# Tuning a minibinder against a Clostridium zinc-ribbon protein

The starting design is an 81-residue minibinder that rests two helices, and the loop between them, against a zinc-ribbon domain-containing protein from Clostridium.

Target sequence: MKTCKMQEKFEKEVYDLVEDEYSVVGKYIKGSIKIKMKHNKCEHEWDVIPNKFLQGTRCPECHRGGKKSHEKFVKEVFELVGDEYTVLGKYIKSSKKVRMKHNICGYDEWNVVPDNFLRGTRCPKCAYERISKAQIEKHKK

Starting binder: SSKEIMDIIKSVVKKAKKNNLSQFRAFMMLMDAMQDYFAERYDEDDDDDGYYEYNEYYIDDEFQEEMGKMFFDAFDKAGKQ

Co-folded model of the target and the binder:
């Protein structure tokens, strides 16, 4: 049974930053080699570079969706906006654009980054019409 | 940065006028380019080692309105030539 001094040092640094919110699960090799960590509240385990964790990187499941299925993404869209939008394309990951339709105005040529949609980005045709109308009203005086 | 955003707006307007695109299509092109601009601030997709909260910008209604005003002004100025 052998404990690396670097392992103990890293575990202390983690505890000093986040107390018992996170646990070190894997073996520490060095600050640039990924180590398995656990976010205790959500039970999610992931591999993270120790130096990035010490700099502020945290559980990806809690701050944004990890890689999720298309079906989960469609459910999240429904929970946010009901049937006002239809997911036309296949969700691959949160940074890959997916085709959406805004059912109310009918615009179906919109390719949106899913993370942006989940954070609040909405139909650009409706934005165009809203802003264009405001510009016309300003000129009419 | 607001200089980078204005440069993107000017580039989109220039491309739209060159290709004889409608104002509507130019606006759609702009919104698509804004997504690309903010997406470049994300990590490589294959290496998901965590979330870092350094990027506060995303495209909400207020951002769209500011971008729209700047876009319409730039588009009008380009048409006066």
């Amino acid at each position: 049974m052998k404990t690396c001094k670097m392992q103990e040092k890293f575990e202390k640094e983690v505890y000093d930053l986040v107390e018992d919110e996170y646990s070190v699960v894997g073996k520490y090799i060095k600050g640039s080699i990924k180590i398995k960590m656990k976010h205790n509240k959500c039970e999610h385990e992931w591999d993270v570079i120790p130096n990035k964790f010490l700099q502020g990187t945290r559980c990806p499941e809690c701050h944004r969706g990890g890689k999720k299925s298309h079906e989960k993404f469609v459910k999240e869209v429904f929970e946010l906006v009901g049937d006002e939008y239809t997911v036309l394309g296949k969700y691959i990951k949160s940074s890959k654009k997916v085709r959406m339709k805004h059912n109310i105005c009918g615009y179906d040529e919109w390719n949106v980054v899913p993370d942006n949609f989940l954070r609040g980005t909405r139909c650009p045709k409706c934005a165009y019409e809203r802003i264009s109308k405001a510009q016309i009203e300003k000129h009419k005086k | 940065s607001s200089k980078e955003i204005m440069d993107i707006i000017k580039s989109v307007v220039k491309k739209a006028k060159k290709n004889n695109l409608s104002q509507f299509r130019a606006f759609m092109m702009l919104m698509d380019a804004m997504q690309d601009y903010f997406a470049e601030r994300y990590d490589e997709d294959d290496d998901d080692d965590g979330y870092y909260e350094y990027n506060e910008y995303y495209i909400d209604d207020e951002f769209q309105e500011e971008m729209g005003k700047m876009f319409f002004d730039a588009f009008d100025k380009a048409g006066k030539q």

From the binder's helix 2, Phe24, Phe27, Met28 and Met31 cover the target around Tyr107, Pro124 and Tyr128. Binder Gln35 hydrogen-bonds to the target's backbone, while Arg25 forms a salt bridge with target Glu109, and Asp32 and Asp36 with target Lys97. An acidic loop leads into helix 3, where the binder's Phe72 lies against the target helix carrying Ile131.

Every structure and binding effect here is computed, so however plausible, none is a measurement. Each trial applies a few swaps to the working design, the best binder so far, and is compared with it.

Trial 1. What do F27L in helix 2 and Y52T in the loop do? Result: predicted affinity decreases. The binder's Phe27 spans target Ala127, Tyr128 and Ile131, whereas leucine reaches only Tyr128. Thr52 trades contact with target Gly56 for a hydrogen bond to Thr57, and binder Gln23 loses its hydrogen bond to Tyr128. Poorer coverage of a hydrophobic patch is a likely cause, though the swaps are not tested apart.

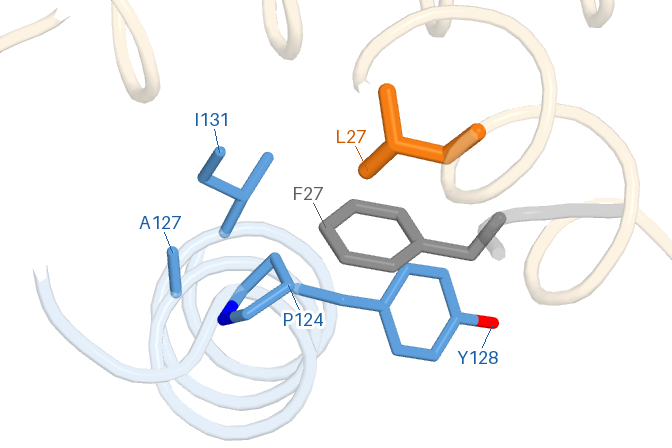
F27L beside target Pro124, Ala127, Tyr128 and Ile131, with the old side chain gray, the new one orange and target residues blue. Each close-up shows one of several predicted models, with close polar atoms joined by dashes; the text goes by what most predictions agree on, which may be fewer bonds.

Trial 2. How does the design take M31L and Q35W in helix 2, with D45E in the loop? Result: the set is predicted to be deleterious. Leu31 only grazes target Pro124, which methionine rests against. Trp35 still meets target Lys97 and Val113 but lacks glutamine's hydrogen bonds to the Asn111 and Val113 backbone, so bulk may be a poor substitute for an amide. The binder shifts and its Asp36 salt bridge breaks. Position 45 makes no lasting contact either way.

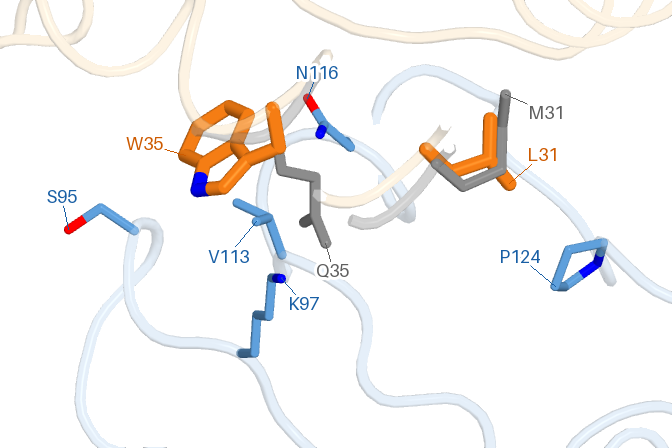
Q35W and M31L with target Lys97, Val113, Asn116 and Pro124.

Trial 3. What follows from D36P in helix 2 and D48N in the loop? Result: the pair is predicted to be neutral. Proline gives up the salt bridge to target Lys97, and position 48 stays marginal. The binder resettles, losing loop hydrogen bonds while the backbones of its Gln35 and Phe38 gain bonds to target Asn116 and Arg119. The bridge may be dispensable, or these gains may offset it. The starting design stays.

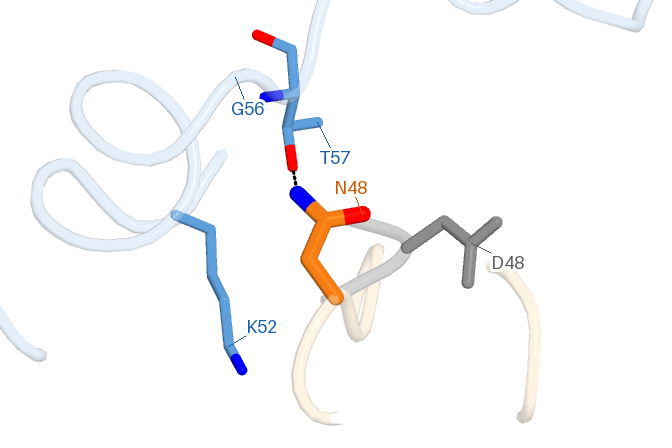
D48N near target Lys52, Gly56 and Thr57.

Trial 4. Where do F24H and Q35V, both in helix 2, leave the binder? Result: it ranks far lower. The complex can no longer be modelled reliably, so there are no new contacts to read. Histidine is more polar than the phenylalanine that lies against target Tyr107, Lys125 and Tyr128, and valine has no side-chain group to bond with the target's backbone. Either loss could be responsible, or both.

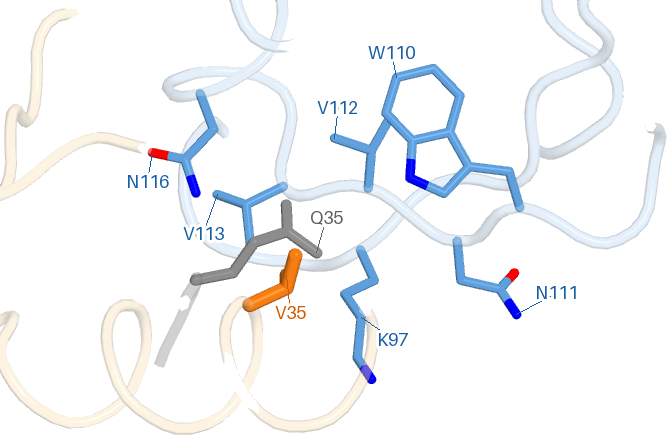
Q35V with target Lys97, Asn111, Val112 and Val113.

Trial 5. What comes of the loop swaps D45A and D49G? Result: predicted affinity is about unchanged, and neither is kept. Position 45 remains unengaged. Gly49 drops aspartate's salt bridge with target Lys52 and the backbone hydrogen bond to Trp46. Contacts from a presumably flexible, exposed loop seem to be worth little here.

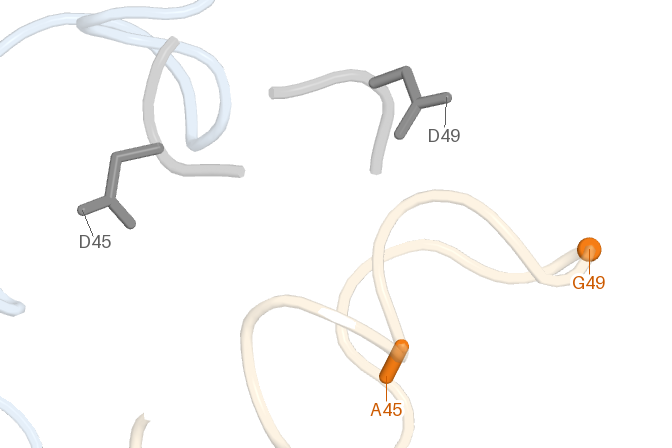
D49G and D45A, with no target residue close enough to draw.

Trial 6. How do Q23K in helix 2 and D61E in helix 3 compare? Result: they are expected to enhance affinity, and both enter the working design. Lys23 lies against target Tyr128 instead of hydrogen-bonding to it, a role that suits lysine's long hydrocarbon stem. Glu61 only brushes target Gly120, Arg122 and Arg130. As the binder shifts, its Phe27 gains Pro124, Met28 gains Lys125 and Asp60 gains Gly120. The benefit may come from this closer seating.

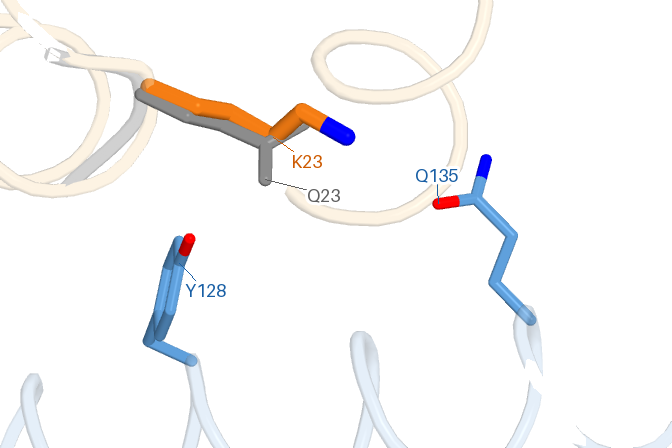
Q23K beside target Tyr128 and Gln135.

Trial 7. What about D45Y in the loop, with F72I and D73Q in helix 3? Result: this variant is inferior by the score. Ile72 keeps target Tyr128 and Ile131 but misses Ser132 and Gln135, which the phenyl ring reaches. Tyr45 finds no steady partner, and position 73 still just skims Gln135. The binder moves, and its Phe27, Met28 and Met31 all lose contacts despite polar gains elsewhere. The smaller side chain at 72 is the likeliest cause.

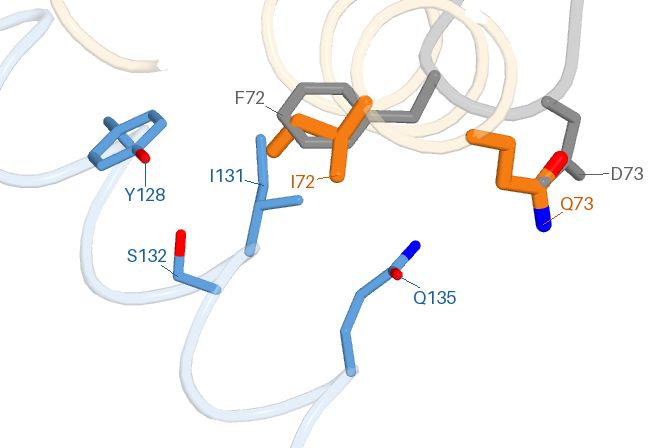
F72I and D73Q with target Tyr128, Ile131, Ser132 and Gln135.

Trial 8. What happens with F24N and Q35M in helix 2? Result: predicted affinity decreases sharply. Asn24 holds on to target Tyr128 but not Tyr107 or Lys125. Met35 touches the same target residues as glutamine, Lys97, Val112 and Val113, yet makes no backbone hydrogen bonds. As in trial 4, an aromatic ring and an amide go together, so their shares cannot be separated.

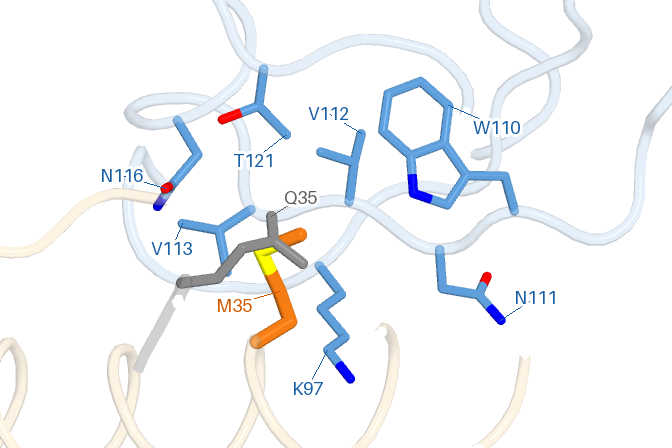
Q35M with target Lys97, Asn111, Val112 and Val113.

Trial 9. How do Q35I in helix 2 and E44I in the loop fare? Result: they are expected to reduce affinity. Ile35 retains only target Val113, without hydrogen bonds, and Ile44 loses glutamate's contact with target Lys52. A salt bridge from binder Glu65 to Arg130 also goes. Since losing a different Lys52 contact in trial 5 changes little, position 35 is the stronger suspect.

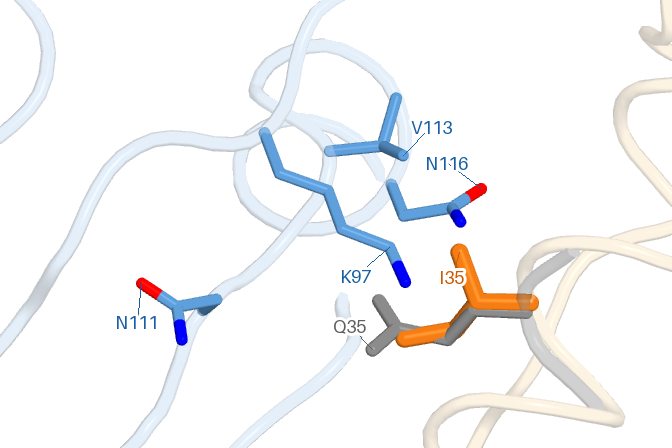
Q35I with target Lys97, Asn111, Val113 and Asn116.

Trial 10. What is the effect of A39L in helix 2 and E65I in helix 3? Result: the pair is predicted to be beneficial and is carried forward. Ala39 hardly reaches target Val113, while leucine settles against both Val113 and Ser95. Ile65 exchanges the salt bridge with target Arg130 for packing against Ala127, Arg130 and Ile131. Burying more nonpolar surface plausibly outweighs that charge pair, as well as binder Met31's lost contact with Pro124.

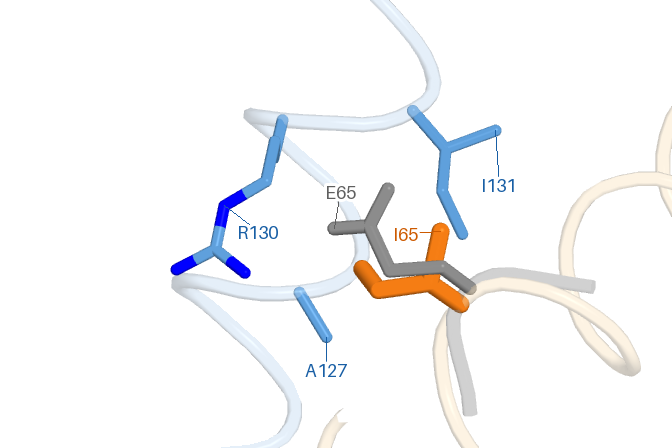
E65I with target Ala127, Arg130 and Ile131.

Trial 11. What do the loop swaps D48N and E56K bring? Result: the design ranks about level, so neither is adopted. Position 48 goes from grazing target Thr57 and Gly66 to grazing Lys34. Position 56 only skirts target Arg119, whichever charge it carries. The binder shifts and some loop contacts turn over, but both sites appear too peripheral to matter much.

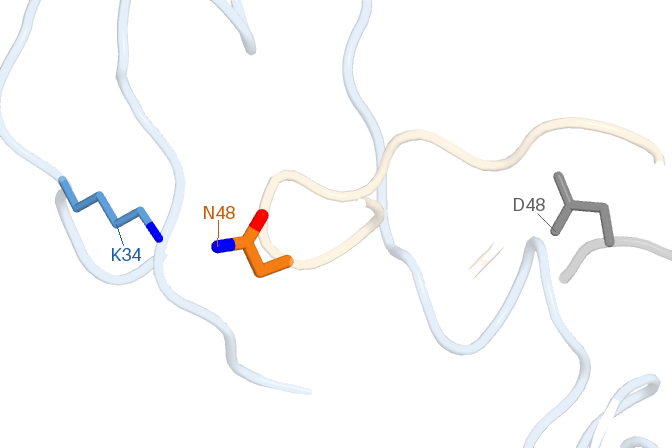
D48N near target Lys34.

Trial 12. How does the loop respond to D47G and I59F? Result: the swaps are predicted to be neutral and are set aside. Position 47 has no steady contact before or after. Phe59 keeps the backbone hydrogen bonds to target Thr121 and leans on that residue, but gives up isoleucine's contacts with Asn116. This looks like an even trade, with the Thr121 bonds not needing a particular side chain.

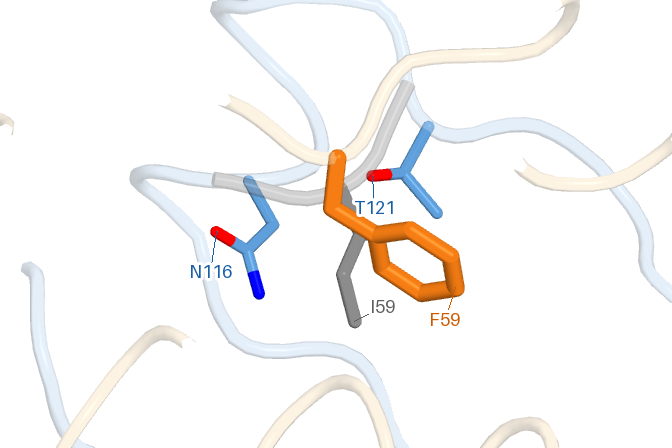
I59F with target Asn116 and Thr121.

Trial 13. What happens when Y42R in helix 2 joins D43R and I59F in the loop? Result: predicted affinity increases, and all three pass into the working design. Tyr42 hydrogen-bonds to target Ser94 and touches Ser95 and Asp115. Arginine instead forms a salt bridge with Asp115 and a hydrogen bond to Asn116. Arg43 has no steady partner, Phe59 again sits on target Thr121, and binder Met31 regains Pro124 as the pose adjusts. With I59F part of a neutral pair in trial 12, Arg42 is the most plausible contributor, though it is not isolated.

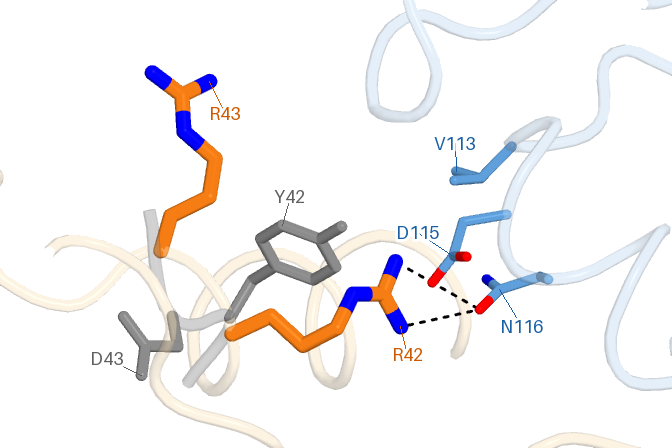
Y42R and D43R with target Val113, Asp115 and Asn116.

Trial 14. What do R41K in helix 2 and the loop swaps D46E and E56K do? Result: predicted affinity holds roughly steady, and the working design stands. The pose shifts, but none of these positions engages the target consistently before or after. Even the charge reversal at 56 appears to be tolerated, as in trial 11.

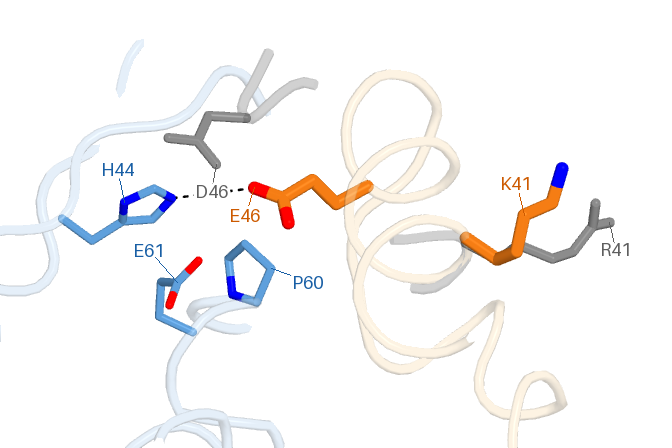
D46E and R41K with the target's His44, Pro60 and Glu61.

Trial 15. How does Q35I in helix 2 play out alongside Y58I and F59Y in the loop? Result: the variant is far inferior by the score. Ile35 loses the hydrogen bonds to target Asn111 and Val113 and merely brushes Asn116 and Thr121. Ile58 loses a faint contact with target Arg119, and Tyr59 touches Gly120 and Thr121 without the backbone hydrogen bond. The binder moves, with its Phe27 and Met31 leaving Pro124 and Met28 leaving Lys125. Losing backbone anchors at both 35 and 59 may explain why the drop is so large.

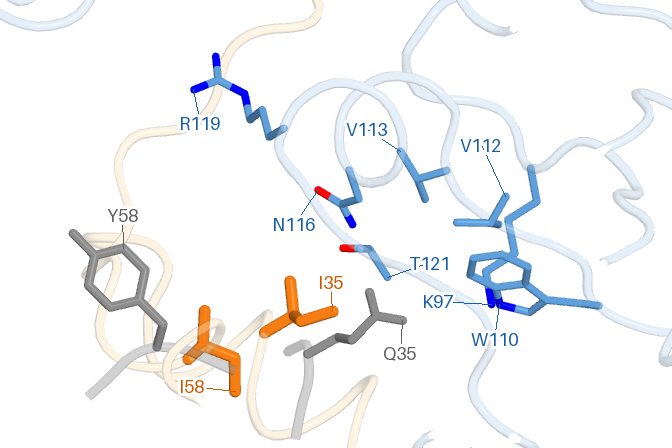
Q35I and Y58I with target Val112, Val113, Asn116, Arg119 and Thr121.

Trial 16. What results from D46E in the loop and K69E in helix 3? Result: the pair ranks about the same and is not kept. Glu46 just reaches target Gln55. Position 69 rests on target Ile131 as either lysine or glutamate, suggesting that the stem of the side chain matters more than the charge at its tip.

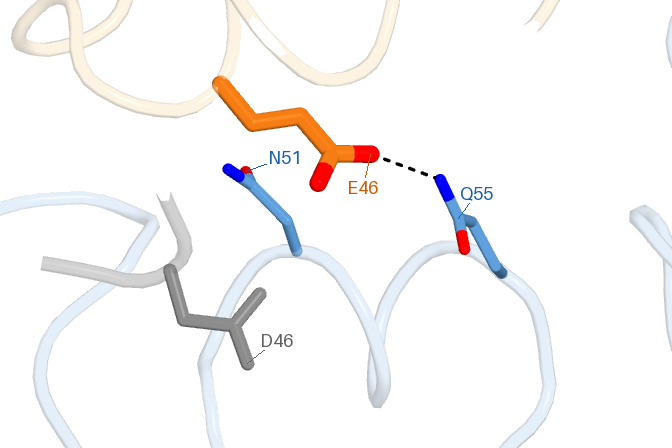
D46E near target Asn51 and Gln55.

Trial 17. How do D32E and L39I in helix 2 combine with F72L in helix 3? Result: the design ranks lower. Glu32 preserves the salt bridge with target Lys97, and Ile39 contacts Val113 in place of Ser95. Leu72 keeps target Tyr128 and Ile131 but loses Ser132. As in trial 7, the binder shifts, its Met28 leaving Lys125 and Met31 leaving Pro124. The repeat hints that the ring at 72 helps seat the whole binder, although L39I may also contribute.

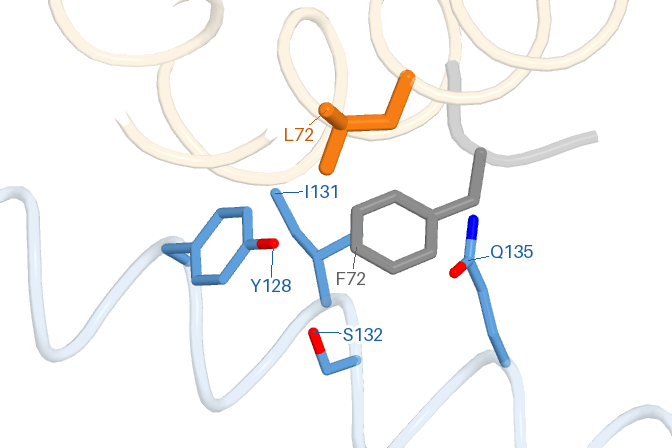
F72L with target Tyr128, Ile131, Ser132 and Gln135.

The best design overall is the one from trial 13, carrying Q23K, A39L, Y42R, D43R, I59F, D61E and E65I. It ranks far higher than the start, and its interface is predicted with confidence.

Final binder: SSKEIMDIIKSVVKKAKKNNLSKFRAFMMLMDAMQDYFLERRREDDDDDGYYEYNEYYFDEEFQIEMGKMFFDAFDKAGKQ

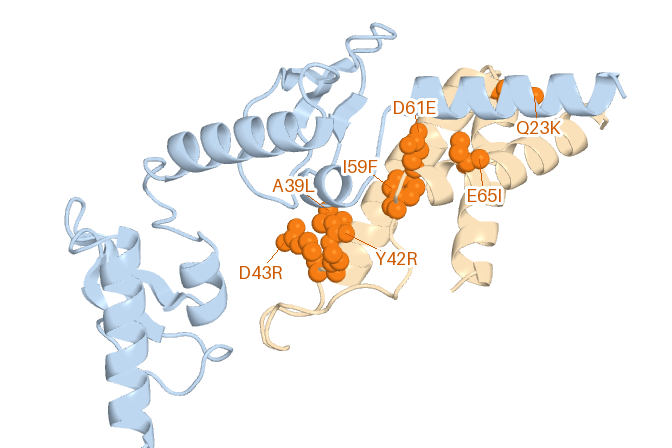
The whole final complex, with the target pale blue, the binder pale orange and the side chains that differ from the start as orange spheres.

So what does this target want? Because swaps are tested in groups, each preference is an inference. The predictions favor broad hydrophobic coverage of the target's Pro124, Ala127, Tyr128 and Ile131: phenylalanine at binder positions 24, 27 and 72, methionine at 28 and 31, and isoleucine at 65. Lysine at binder position 23 extends this packing over Tyr128, and leucine at 39 fills space by target Ser95.

They also favor a few well-placed polar groups. The binder's Gln35 bonds to the backbone of target Asn111 and Val113, and every variant replacing it ranks lower. Binder Arg42 pairs with target Asp115, and the backbone at position 59 holds Thr121. Salt bridges from binder Arg25 to Glu109 and Asp32 to Lys97 remain in the final design, though their worth is untested.

The changes to avoid, by these predictions, are smaller or more polar replacements for the three phenylalanines at 24, 27 and 72, and hydrophobic replacements for Gln35. Adjusting charges in the binder's acidic loop, around positions 45 to 49 and 56, is expected to offer little.